Minibinder variants against a Nitrososphaeria pyridoxamine 5'-phosphate oxidase family protein

The target was a pyridoxamine 5'-phosphate oxidase family protein from Nitrososphaeria.

Target sequence: MNFGEKSKIKSIEKITEFLQTEHIGRVATIDKNGFPFVAPMNFVFHNGSVYIHGFPRGEKYENIKINSKCGFEVDKELAFLPSYFFEPPTDASLTDTLYVSVVIKGYAKLITDNNEKSQVLNKLIAKYQIEGGYESLNPQMATIRGVGLIKIKPETITGKYKLGKYWDEKDKIRIATRIMERAVSNPKRVLELLNVMGLNILDEKTTKEIAWIHSTEIVKMMGFKNKSEYPHISLVLVNDVDW

Starting binder: LDKQFKKALKKARRVIKEMEKKGVHKKIIKVAKRIVKKLEKNFNSGQGQPQILSLLRYVTNIMIFLM

Here is the predicted structure of the unmutated complex.
Amino acid sequence: MNFGEKSKIKSIEKITEFLQTEHIGRVATIDKNGFPFVAPMNFVFHNGSVYIHGFPRGEKYENIKINSKCGFEVDKELAFLPSYFFEPPTDASLTDTLYVSVVIKGYAKLITDNNEKSQVLNKLIAKYQIEGGYESLNPQMATIRGVGLIKIKPETITGKYKLGKYWDEKDKIRIATRIMERAVSNPKRVLELLNVMGLNILDEKTTKEIAWIHSTEIVKMMGFKNKSEYPHISLVLVNDVDW
Amino acid sequence: LDKQFKKALKKARRVIKEMEKKGVHKKIIKVAKRIVKKLEKNFNSGQGQPQILSLLRYVTNIMIFLM
Repeated sequence: MNFGEKSKIKSIEKITEFLQTEHIGRVATIDKNGFPFVAPMNFVFHNGSVYIHGFPRGEKYENIKINSKCGFEVDKELAFLPSYFFEPPTDASLTDTLYVSVVIKGYAKLITDNNEKSQVLNKLIAKYQIEGGYESLNPQMATIRGVGLIKIKPETITGKYKLGKYWDEKDKIRIATRIMERAVSNPKRVLELLNVMGLNILDEKTTKEIAWIHSTEIVKMMGFKNKSEYPHISLVLVNDVDW
Repeated sequence: LDKQFKKALKKARRVIKEMEKKGVHKKIIKVAKRIVKKLEKNFNSGQGQPQILSLLRYVTNIMIFLM
């Protein structure tokens, strides 16, 4: 088994769960001149296919009419690992990133059936507006008649994870500890979210606590359970073969 | 918006009780409780309410994953 095989997500259930929770993907289409066109899209994964919607004009729609081959990609960055996380400390070339990704190669088809459009778009809104608060779409609505829906039928689905599962236990513990420490000392991700919202409404302690609890999610994905304190974490390494 | 926050707060408190039942580490539970209380206080102050609701939902999803 080559190195790429060791990084693959082998569980279709884990791939499906990732596609059902992540909100932004990237569709890649081929234009009339053979150039790739890549666009970010909201999507839903339903019955083994990816569906994207939007205004039924534009480059991706024209490209699909010419060439139905397309790509679709979803990823989630979990943590950037600065070079000083590694022993011995080295120059900037020794950095890493923990992440999850799913890459699809497949064929795109424009869906014109209003029953399928309404069914899929109801699943899309349910994915994004999980609290409800809307009336279901039906096939007779002008909105359904006017919307473009693209179905991407996968030929291949490849999941890949970089979660540090193949590091030895000492390295995993050191890296997990440093991820949690850096979240507290540099709560940049939470500050960036607040800055995008245009608000500095939380005190520093609360900001650091949110950053810390986010980092425990990453540590659990690395295979540790019930981790809460970086100097005193009780680390139970779980061999998660399927993730 | 006020109705949505009350619903989200009730869910967050229920999830914290489930974390206690499932034996999630006490430090995680303590920090989660403090975050939820602080978000409620900030929401009631009236500024940034949509953003505070989004943060509460974000933290709640993390808590669910940690169980």

All structures and effects on binding were computed, and none was measured.

With G48Q in the binder, the complex was predicted to be much more stable. The loop glycine had only grazed target L199 and I201. Glutamine packed against both and hydrogen bonded to target N200 and the backbone of G198, N200 and I201. Its amide can both donate and accept hydrogen bonds, which probably suited the exposed backbone of this target loop. This design became the parent.

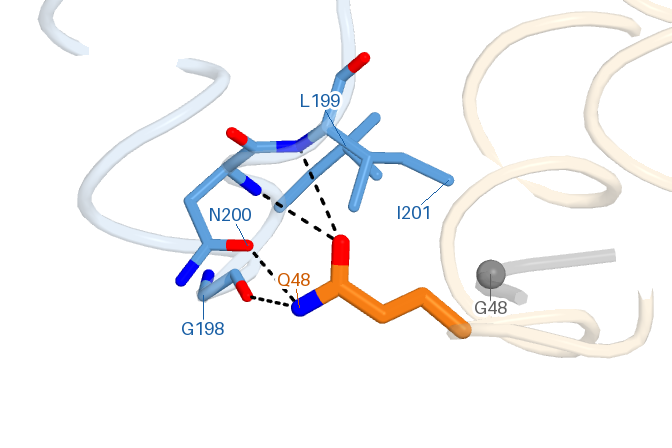
G48Q beside target G198, L199, N200 and I201, with the old residue in gray, the new side chain in orange and the target residues in blue. Dashes in these pictures mark polar contacts in a single prediction; a bond that most other predictions lack is treated as absent in the text.

Binding was evaluated for K38H/L55I, which hurt predicted binding badly. In the binder's second helix, H38 still touched target T206 but lacked the lysine's salt bridge to D203. In the third helix, L55 had nestled among target L194, L199, L202 and I210, whereas isoleucine met only L193. Either the lost charge pair or the poorer hydrophobic fit could have been responsible. The parent was kept.

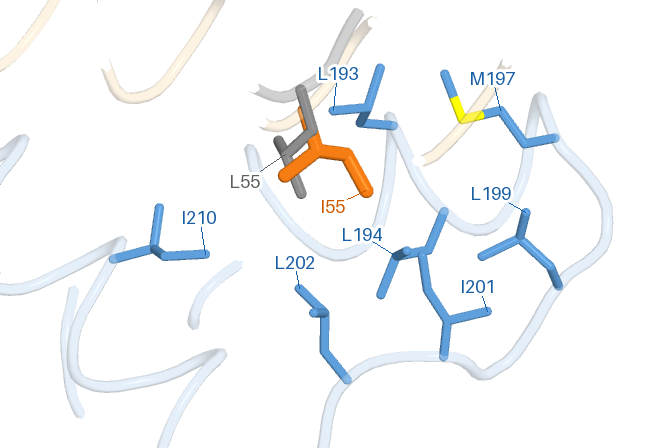
L55I with target L193, L194, M197, L199, I201, L202 and I210.

The next design carried H25W/I35H. Predicted call: greatly reduced binding. Binder loop residue H25 had rested against target N226 and K227, and I35, in the second helix, against E209, I210 and I213. The variant could not be placed reliably, so its contacts were unknown. A polar ring may have been ill suited to the target's isoleucines, or tryptophan too bulky for the loop. Neither replacement was retained.

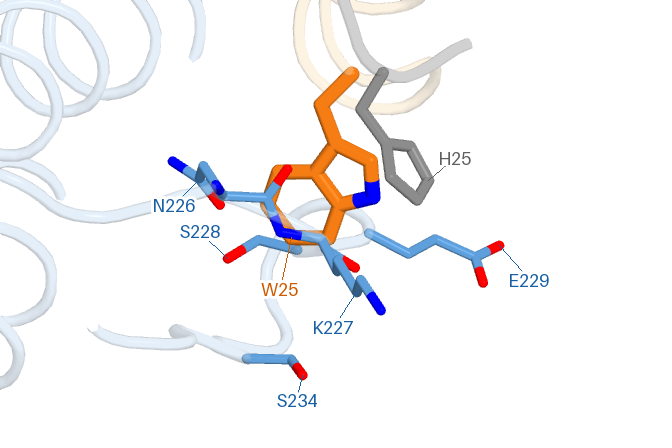
H25W overlaid on the parent's pose, near target N226, K227, S228 and E229.

Given K7M/I64V, the modelled complex was about as stable as before. K7, in the binder's first helix, had only brushed target E131, and methionine found no lasting partner. Position 64, in the third helix, made no consistent contact as either isoleucine or valine. Apparently there was little to lose at either site, and the parent stayed.

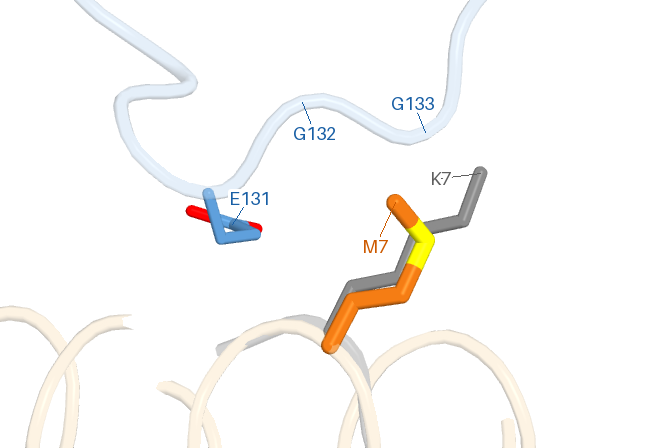
K7M near target E131, G132 and G133.

Evaluation of R34Y/I62Y showed a large loss of predicted binding. R34, in the binder's second helix, had formed a salt bridge with target E209, although it lay near the like-charged K205. I62, in the third helix, had leaned on target I213 and H214. No dependable binding arrangement emerged for the variant. Losing the charge pair and crowding the target helix with a ring were both plausible causes. The pair was dropped.

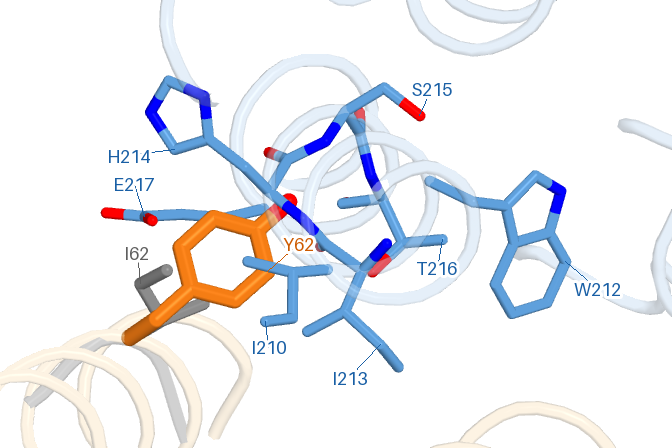
I62Y overlaid on the parent's pose, with target residues including I213, H214 and E217.

For K41E/F65G, the prediction was enhanced binding. Position 41, in the binder's second helix, had no stable target contact with either charge. F65, in the third helix, had lain against target E217 and M221, while glycine only skimmed E217 and K220. Elsewhere, binder K27, I28 and K30 gained packing with target S228, I213 and E229, respectively, and binder V31 lost I213. Removing the ring may have let the binder settle differently, but the local contacts did not explain the gain, and neither replacement was tested alone. The parent now carried K41E/G48Q/F65G.

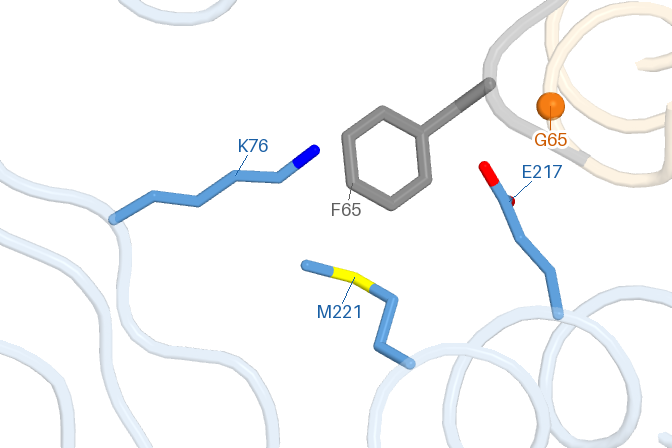
F65G with target K76, E217 and M221.

When the binder acquired I28P, computed stability stayed about the same. I28, early in the second helix, had touched target W212, I213 and N226. Proline kept W212 and N226, and binder K27 picked up target K227. Proline is often tolerated in a helix's first turn, which may have applied here. It was not carried forward.

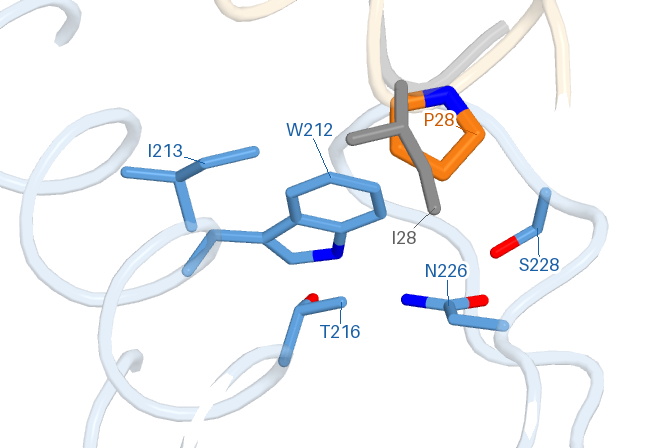
I28P among target W212, I213, T216, N226 and S228.

Binding was computed for K30H/L55Y, which weakened it. In the binder's second helix, H30 stayed against target E229 but gave up the lysine's salt bridge. Y55 kept the leucine's target partners, L194, M197, L199, L202 and I210, and added L193, while binder I52 lost target L199. The missing salt bridge, or a large ring with a hydroxyl in a nonpolar patch, may have outweighed the added packing. The parent was unchanged.

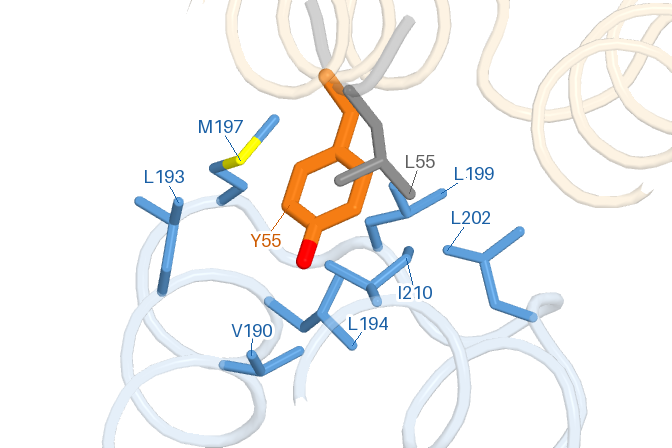
L55Y with target V190, L193, L194, M197, L199, L202 and I210.

Looked at I28L. Predicted call: no appreciable effect on binding. Leucine held on to target W212 and exchanged I213 and N226 for T216. Target I213 also gained binder V31 as a neighbor and lost binder L66. This looked like an even trade of packing, and the parent kept its isoleucine.

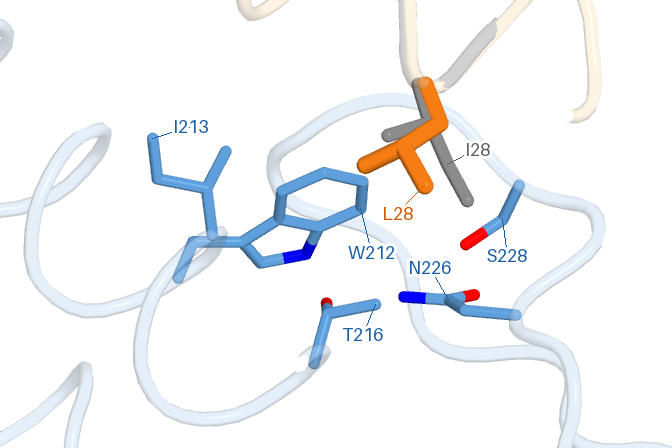
I28L among target W212, I213, T216, N226 and S228.

With I28Y, the complex was expected to be less stable. Like leucine, tyrosine touched target W212 and T216, and it also hydrogen bonded to the backbone of N226. Farther along the helix, however, binder V31 lost its packing with target E229, as did binder R34 with E209. Since proline and leucine had been tolerated, the larger ring may have nudged the helix out of place. The replacement was discarded.

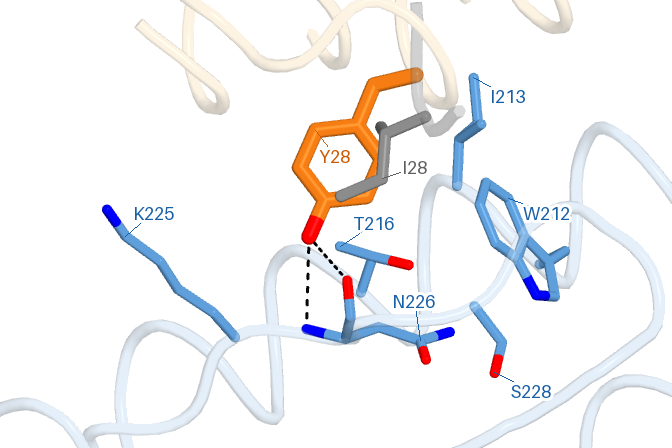
I28Y among target W212, I213, T216, K225, N226 and S228.

H25E/Q51M was evaluated and hurt predicted binding. Binder E25 lay against target K227 as histidine had, without forming a salt bridge. Q51, in the third helix, had touched target M197 and L199, but methionine kept only L199. Binder I28 also lost target I213 and N226, and binder K30 its packing with E229. The interface seemed to have loosened near both replacements, though neither could be singled out. The parent stood.

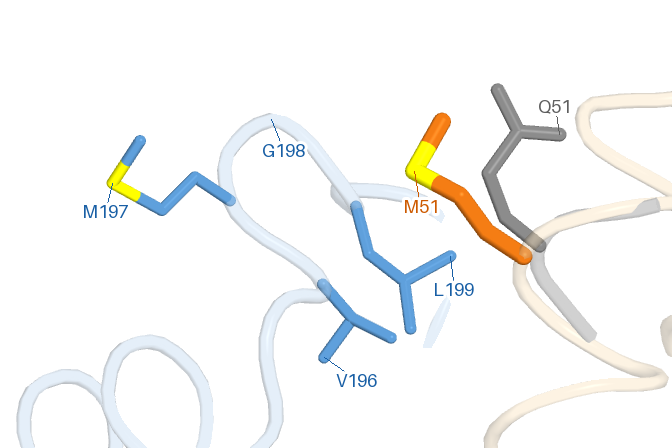
Q51M with target V196, M197, G198 and L199, the parent binder overlaid on the new pose.

For M67L, the predicted call was essentially unchanged binding. The binder's terminal methionine had scarcely reached target K220. With leucine there, a backbone hydrogen bond to K220 appeared, but such a bond at a presumably mobile chain end may have been worth little. The parent retained M67.

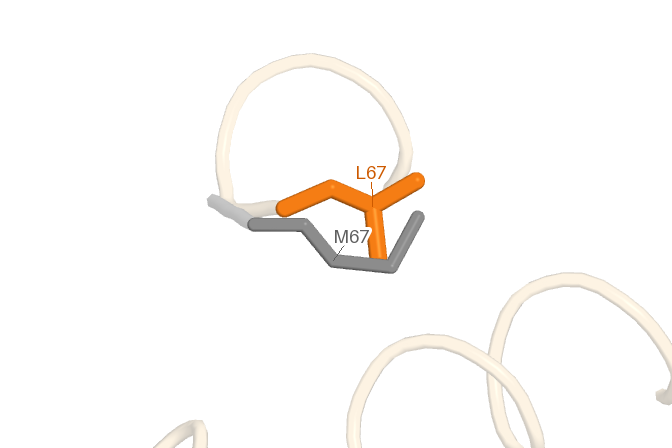
M67L, with no target residue near enough to be drawn.

Given L55I/M67W, the modelled complex was less stable. Binder I55 kept target I210 but traded L194, M197, L199 and L202 for L191 and V196. W67, like methionine, only grazed target K220. Binder Q48 lost a hydrogen bond to target N200, and binder Q51 lost M197. New contacts, including binder I52 with target I201, apparently did not compensate. Isoleucine branches closer to the backbone than leucine and may have shifted the third helix. The design was set aside.

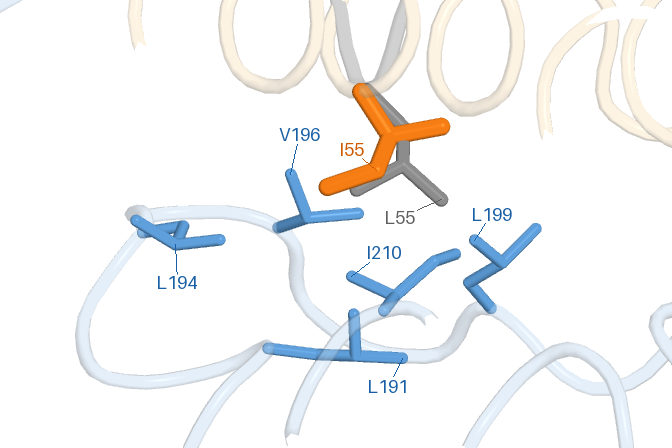
L55I with target L191, L194, V196, L199 and I210, the parent binder overlaid on the new pose.

Binding was evaluated for M67W alone, which neither helped nor hurt in the prediction. Tryptophan again made only the glancing contact with target K220 that methionine had made. This pointed to L55I as the costly replacement in the preceding design. The parent remained as it was.

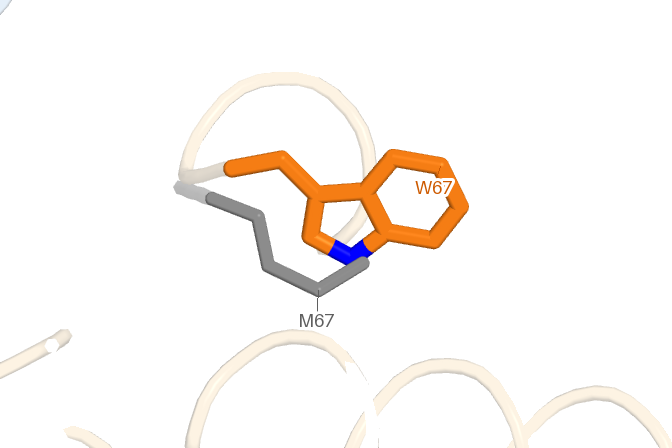
M67W, with no target residue within drawing range.

Looked at A32I/L55F. Predicted call: reduced binding. In the binder's second helix, I32 packed against target I213, which alanine had hardly reached. F55 kept the leucine's partners and added target L193. Although binder V31 and L39 also gained contacts, binder I28, R34 and Q51 lost packing with target I213, E209 and M197, respectively. Extra bulk at either site may have displaced these neighbors. Neither replacement was adopted.

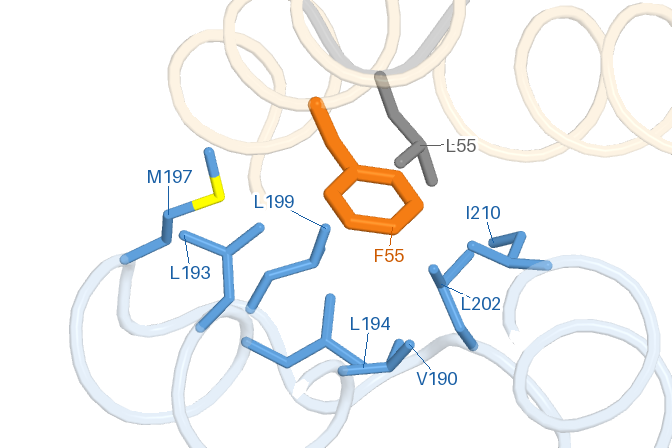
L55F with target V190, L193, L194, M197, L199, L202 and I210.

The best design overall was K41E/G48Q/F65G, with a confidently modelled interface and predicted binding far better than that of the starting binder.

Final sequence: LDKQFKKALKKARRVIKEMEKKGVHKKIIKVAKRIVKKLEENFNSGQQQPQILSLLRYVTNIMIGLM

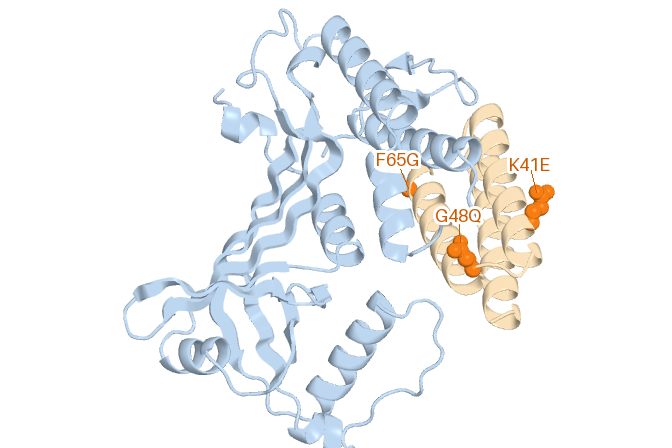
The whole final complex, with the target in pale blue, the binder in pale orange and the K41E/G48Q/F65G replacements as orange spheres.

The predictions favored a binder that engaged the target through its second and third helices and the loop between them. The clearest preference was for glutamine at binder position 48, hydrogen bonding to the target loop from G198 to I201. Nearby, leucine at 55 appeared to suit the hydrophobic patch of target L194, M197, L199, L202 and I210. Designs with isoleucine, phenylalanine or tyrosine there all fared worse, although the aromatic residues were tested only alongside other replacements.

Along the target helix bearing W212 and I213, the favored design kept aliphatic side chains at binder positions 28, 35 and 62, with proline or leucine also tolerated at 28. Positively charged K30, R34 and K38 paired with target E229, E209 and D203, respectively. Apart from position 28, support for these residues came from paired replacements, as did the preference for E41 together with G65. Binder positions 7, 64 and 67 were indifferent to the changes tried. Overall, the predictions favored preserving the salt bridges and avoiding aromatic rings where an aliphatic side chain already fitted, even when a ring offered additional contacts.